The binder covers a surface of arsenate reductase from Pseudomonadota that runs from a helix across several strands to the loops near the C terminus, mixing nonpolar side chains with charged ones. The binder is a nanobody, and both chains are numbered sequentially, without an antibody numbering scheme.

Target sequence: MNPSSSTSSPRVTIYHNARCSNSRGALAILREQGIEPEIVDYIAQPLDVSQLKALIGLLRVPVRDVMRSKEAVFQELGLDAAGVSDSQLIEAIAQHPILLNRPIVVTGERALLCRPPELVRNLLEN

Starting nanobody: QLQLVESGGGLVQAGGSLRLSCTASGFTNSWGWFRQGPGKEREFVASIRWLPRRTYYADSVKGRFTISRDNAKNTLYLQMNSLKSEDTAVYYCATYRFVGRGGTPEEGYDYWGKGTRVTVSS

A model of the two together, with the target as the first chain:
């Protein structure tokens, strides 16, 4: 089902967890700047492998830098071991969304992990 | 700088079909098609976003046009079926680098192709 024909679609997405103060803070800063993002609860609506690959490409940092290594599943899967590939890390995130750190804000050609939330301002500047 | 190149335009009879392509020099999350007919202002046609997956269409093309993308090729498509003379226009591929804060569809887009001409003969 496609959305309506409106051209007022959000041009910013925030991958968000409402229980996370950084997520709430980044969202508040976007709204303060007059931007209403599309809010995605990535735990309830996980990114698939192809979306994660695109997201990592926009983040331009190592995959591990945007993972939550403190989660029990990270160690259970041995994800800190030498030889674990980016593809293996991405597949783990697809199957265990809690492994993805948050919030991640996405624009046309950039993405940024906004911890602390004030980093979102860097994404809004030229 | 992101660069956009359209192709696939041409002359087609009413009721016919064309597929437009737009190749980008890199990944972009949200991009789409605009068109400008003779003596008209540029208008929105369709857009598609990957993160999250969304598509949007102008009312005038719903059910006739289908937007899609191939991220491996950084290519955007517009399948145009049941073409009418009113679809005659230069079609532009467009995207944005930043947040895109404009009030009109056109104001939020930073990068534009040079366009490809579609002529629908009656």
């Amino acid at each position: 089902m496609n959305p309506s024909s409106s051209t007022s679609s959000p041009r910013v997405t925030i991958y968000h967890n409402a229980r996370c103060s950084n997520s709430r803070g980044a969202l508040a800063i976007l709204r303060e700047q007059g931007i209403e993002p599309e809010i995605v609860d990535y735990i309830a609506q996980p990114l698939d492998v192809s979306q994660l690959k695109a997201l990592i490409g926009l983040l331009r940092v190592p995959v591990r830098d945007v993972m939550r290594s403190k989660e029990a599943v990270f160690q259970e899967l041995g994800l800190d071991a030498a030889g674990v590939s980016d593809s293996q890390l991405i597949e783990a995130i697809a199957q265990h969304p809690i492994l993805l750190n948050r919030p991640i804000v996405v624009t046309g050609e950039r993405a940024l992990l906004c911890r602390p939330p004030e980093l979102v301002r860097n994404l809004l500047e030229n | 700088q992101l660069q956009l190149v359209e192709s696939g335009g041409g002359l087609v009879q009413a009721g016919g079909s064309l597929r437009l392509s737009c190749t980008a020099s890199g990944f972009t999350n949200s991009w789409g098609w605009f068109r400008q007919g003779p003596g008209k202002e540029r208008e929105f046609v369709a857009s598609i976003r990957w993160l999250p997956r969304r598509t949007y269409y102008a009312d005038s093309v719903k059910g006739r046009f289908t937007i899609s993308r191939d991220n491996a090729k950084n290519t955007l498509y517009l399948q145009m079926n049941s073409l009418k003379s009113e679809d005659t226009a230069v079609y532009y591929c467009a995207t944005y680098r930043f947040v895109g804060r404009g009030g009109t569809p056109e104001e939020g887009y930073d990068y534009w192709g040079k366009g490809t001409r579609v002529t629908v003969s009656s």

Every structure and outcome here reflects a computed view of the interface, not a laboratory measurement. Substitutions are always in the binder, and each variant is built on the best design so far.

Binder R53 forms a salt bridge with target D48 and contacts S50 and Q51, while binder Y96 hydrogen-bonds to the backbone of target R11. Does R53D/Y96F weaken predicted binding?

Yes, greatly, and the start is retained. No reliable pose emerges. Aspartate may repel target D48, and phenylalanine lacks tyrosine's hydrogen-bonding hydroxyl, but the two effects cannot be separated.

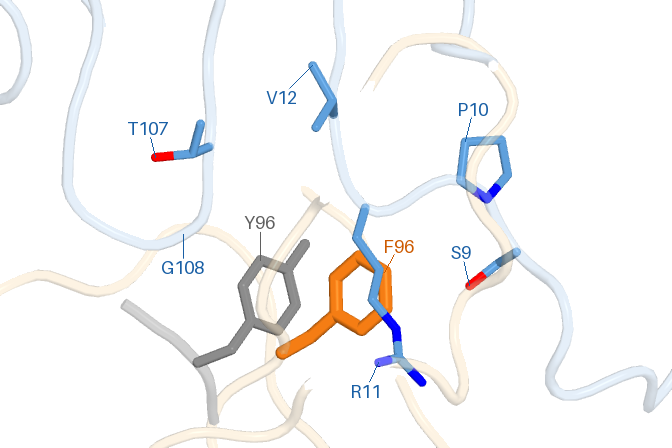
Y96F is overlaid on the earlier pose, with the old side chain gray, the new one orange and target residues, including R11, T107 and G108, blue. Only one of the repeated predictions is pictured each time, with dashes for its possible hydrogen bonds; the text counts only contacts that most of the models share.

Binder F27 rests on target A54 and L58, and binder V99 on target V12 and L124. Is F27V/V99I harmful or helpful to the modelled complex?

Helpful, and this becomes the best design so far. V27 keeps its helix contacts and adds target G57. I99 adds target I35, T107 and L123, including a backbone hydrogen bond to L123. Elsewhere, binder S30 gains a backbone bond to target G108, though binder R53 loses its bond to target S50. Isoleucine plausibly fills a nonpolar pocket better, but either substitution could supply the gain.

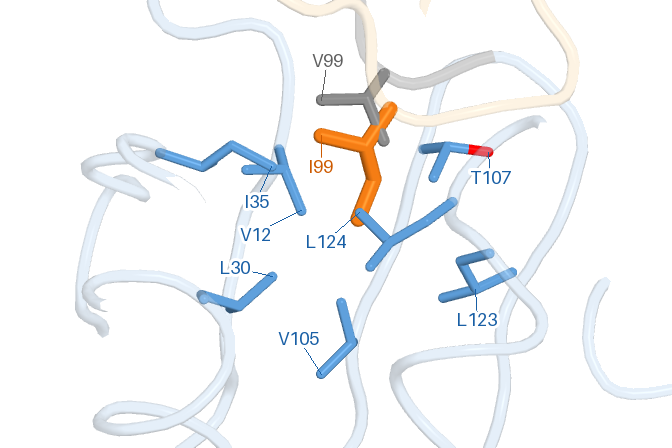
V99I is shown with target V12, I35, T107, L123 and L124.

Binder E106 has no steady contact with the target. Is the E106W variant predicted to bind less well than the best design so far?

Yes, far less well. Tryptophan reaches target P3, while binder V27 and N29 lose contacts with the target helix. The bulky ring may disturb how the binder sits.

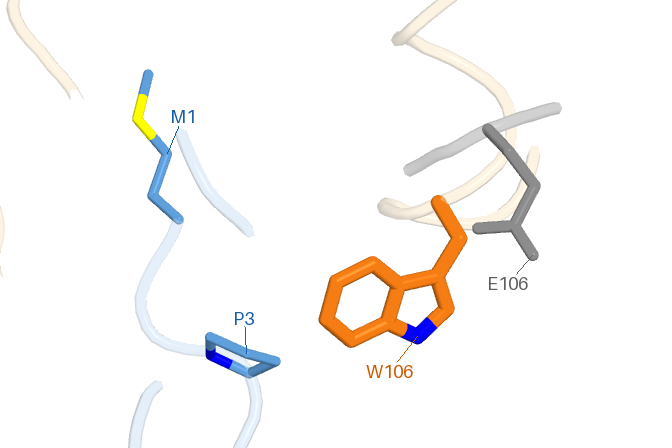
E106W is shown with target M1 and P3.

Binder P52 lies against target T13, E38 and V40, and binder I99 occupies the pocket around target V12 and L123. Does P52K/I99Y make for a weaker predicted binder?

Yes, much weaker, with no dependable placement on the target. Both replacements may be too large for their sites, though the pair does not show which matters more.

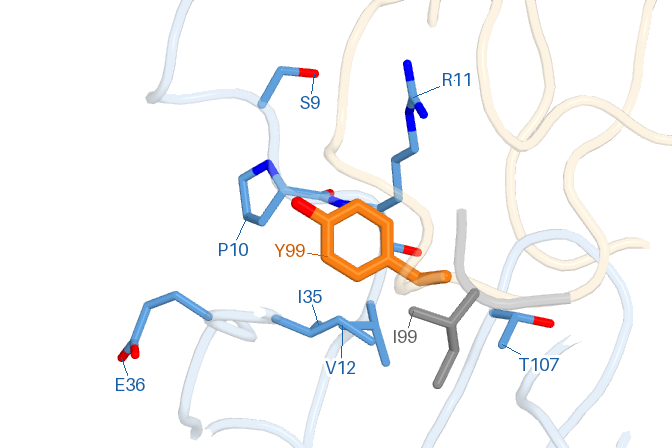
I99Y is overlaid on the earlier pose near target R11, V12, I35 and T107.

Binder R97 forms a salt bridge with target E109, touches R110 and makes a backbone hydrogen bond to T107. Does R97Q harm or help the computed complex?

It harms it severely, leaving the pose uncertain. Glutamine is polar but uncharged, which suggests that the salt bridge matters.

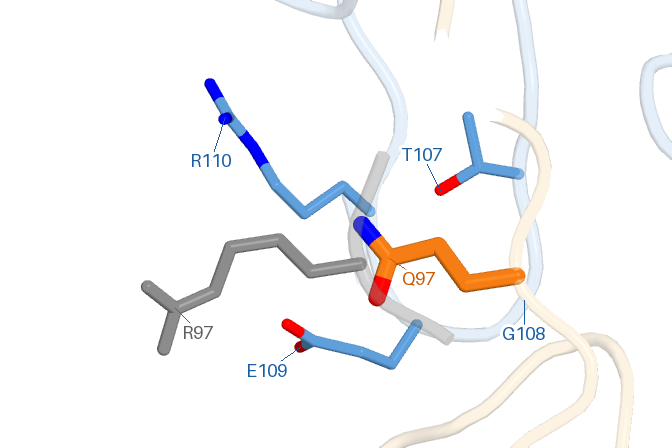
R97Q is overlaid on the earlier pose beside target T107 through R110.

Binder F98 leans on target L123 and E125, while binder T104 only grazes target R11. Is F98Y/T104K expected to bind less well?

Yes, by a wide margin. Y98 merely brushes target N126, K104 still grazes target R11, and binder L2 and T95 lose touch with target E109. The added hydroxyl may dislodge the ring, or the lysine may be unwelcome near an arginine.

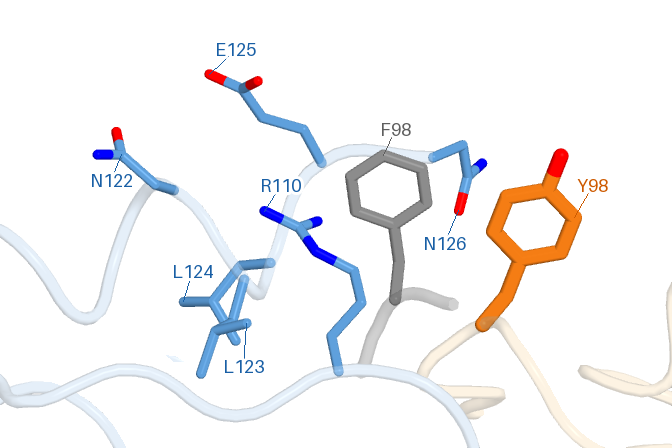
F98Y is shown with target R110 and N122 through N126.

Besides bonding to target R11, binder Y96 now presses against target R11, T107 and G108 and pairs its backbone with target G108 and E109. Does Y96A lower the predicted affinity?

Yes, sharply, and no convincing pose remains. Alanine can still make backbone bonds, so the tyrosine side chain probably holds this segment in place.

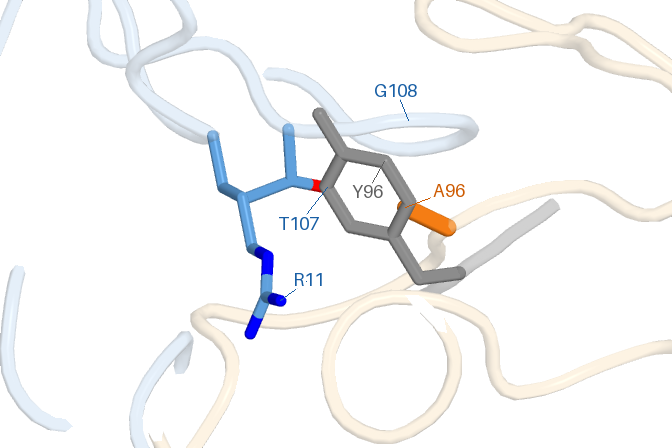
Y96A is overlaid on the earlier pose beside target R11, T107 and G108.

Binder R97 pairs with the acidic target residue E109. Is R97E harmful or helpful in the model?

Very harmful, with no trustworthy pose. Glutamate would put like charges together, and the result agrees with R97Q in pointing to a need for positive charge.

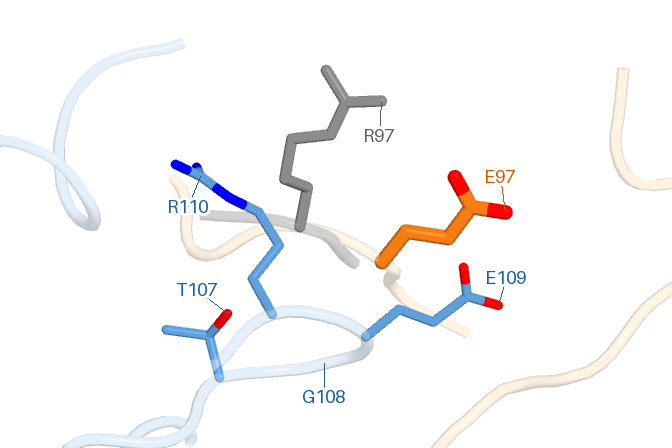
R97E is shown with target T107 through R110.

Binder R49 bonds to the backbone of target P10 and forms a salt bridge with E38, while binder R101 scarcely reaches target E125. Is R49N/R101T predicted to bind less well?

Yes, far less well, and its placement is unresolved. Short, neutral asparagine cannot keep the salt bridge, but the substitution at position 101 may also contribute.

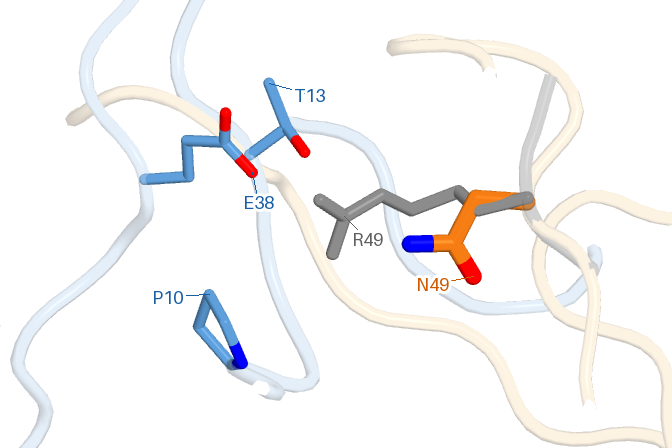
R49N is overlaid on the earlier pose near target P10, T13 and E38.

R97G/R101Y replaces the arginine paired with target E109 and the one skimming target E125. Does it weaken computed binding?

Yes, greatly, and the model settles on no clear arrangement. This fits the other losses of R97, although glycine's flexibility or the new tyrosine could add to the cost.

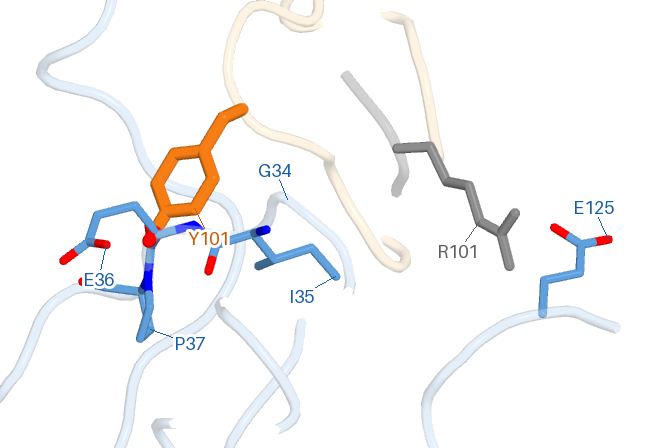
R101Y is overlaid on the earlier pose near target I35, E36 and E125.

Binder R101 has only that faint contact with target E125. Is R101A alone harmful or helpful to the predicted complex?

Strongly harmful. A101 grazes target R11, Q33 and I35, and binder G100 and G103 gain backbone bonds to target R11, while binder L2 and V27 lose contacts. The arginine's own contacts do not explain so large a drop, but the loop may rearrange without it. Losing R101 could therefore have hurt both preceding variants too.

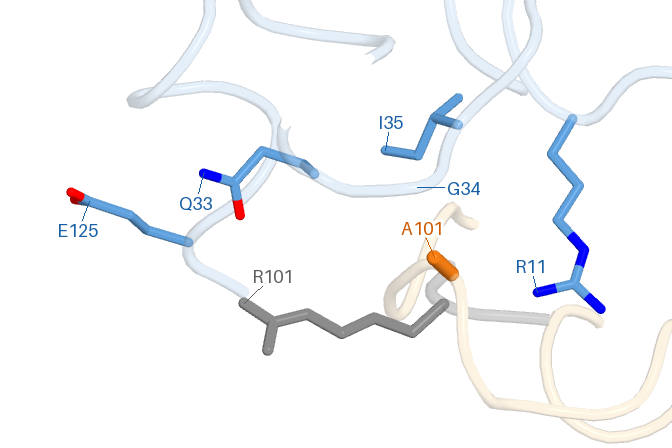
R101A is shown with target R11, Q33, I35 and E125.

Binder Y56 touches target S9, and binder F98 covers target L123 and E125. Is Y56N/F98K expected to bind less well than the best design so far?

Yes, much less well, with no reliable pose. Lost aromatic packing is a likely cause, though neither position can be singled out.

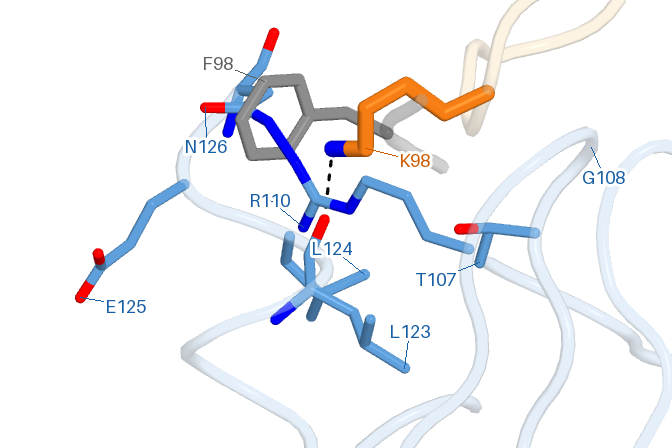
F98K is shown with target R110, L123, L124 and E125.

Binder P52 sits on the target strands at T13, E38 and V40. Does P52L make predicted binding weaker?

Yes, far weaker, and the pose becomes uncertain. Nonpolar character is apparently not enough. A need for proline's compact, rigid ring would fit both this variant and the one containing P52K.

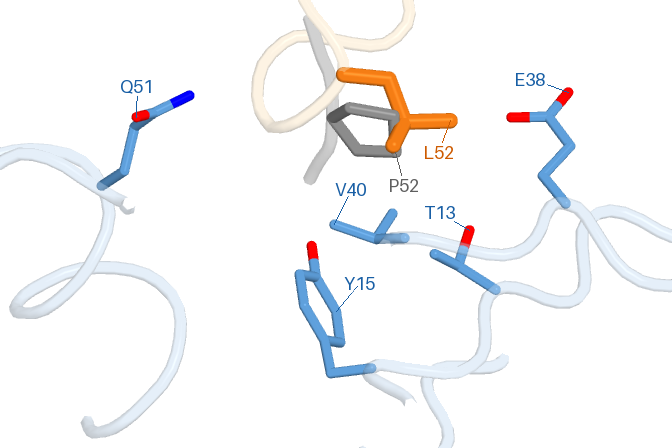
P52L is shown with target T13, Y15, E38 and V40.

Binder L51 nestles among target Y15, Q51, L55 and V106, with a backbone bond to T13. Does L51F harm or help the modelled complex?

It does great harm, leaving no credible placement. The recess probably cannot accommodate a broad, flat ring.

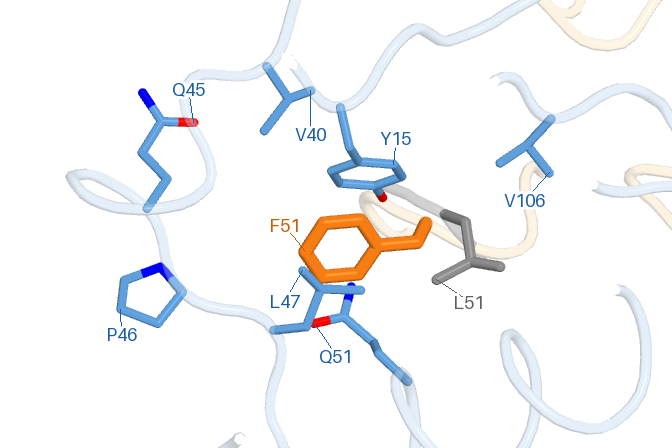
L51F is overlaid on the earlier pose among target Y15, L47, Q51 and V106.

Binder G100 lightly brushes target R11 and I35. Is the G100W variant predicted to bind less well?

Yes, far less well. Tryptophan meets target L124 and the pose shifts. Binder F44, R53 and F98 gain contacts, while binder L2 and V27 lose some. The loop may need glycine's small size or flexibility to keep its seat.

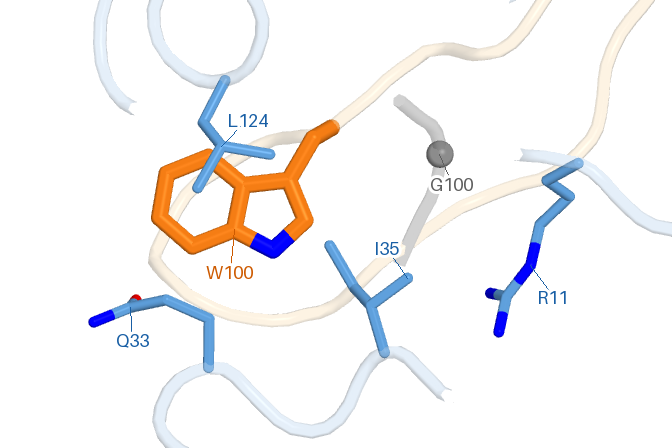
G100W is shown with target R11, Q33, I35 and L124.

Binder W50 hydrogen-bonds to target S50 and meets target Q51 through packing and a backbone bond. Does W50F weaken predicted binding?

No, the prediction is stronger, and the substitution is kept. F50 gives up the bond to target S50 but lies against S50, Q51 and A54, retaining the backbone bond. Binder R53 regains its bond to target S50, while binder N29 leaves target L58. The smaller ring seems to fit the helix better and free the serine for the arginine.

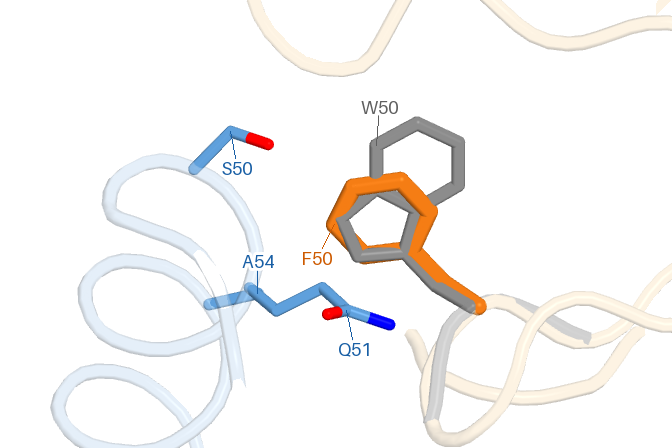
W50F is shown with target S50, Q51 and A54.

The best design overall carries F27V/W50F/V99I. It ranks far above the start, and its interface is predicted with confidence.

Final nanobody: QLQLVESGGGLVQAGGSLRLSCTASGVTNSWGWFRQGPGKEREFVASIRFLPRRTYYADSVKGRFTISRDNAKNTLYLQMNSLKSEDTAVYYCATYRFIGRGGTPEEGYDYWGKGTRVTVSS

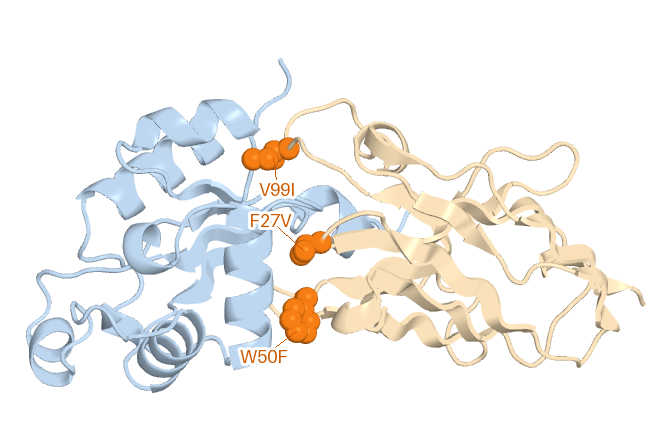
The final complex is shown with the target pale blue, the binder pale orange and the side chains that differ from the start as orange spheres.

The predictions favor a binder that holds this target mainly through two segments. In the first, F50 lies on the target helix, with L51 and P52 fitting closely beside it. Arginines at binder positions 49 and 54 pair with target E38, and one at 53 pairs with target D48, though none of these is tested alone. In the second segment, Y96 spans target R11 and G108, R97 supplies a positive charge for target E109, and F98 and I99 offer nonpolar surface around target L123 and L124. Isoleucine at 99 is favored together with valine at 27.

The predictions argue against extra bulk at binder positions 51, 52, 100 and 106, against stripping the tyrosine from 96, and against neutralizing or reversing the charge at 97. They also favor keeping binder G100, R101 and E106, even though these hardly touch the target.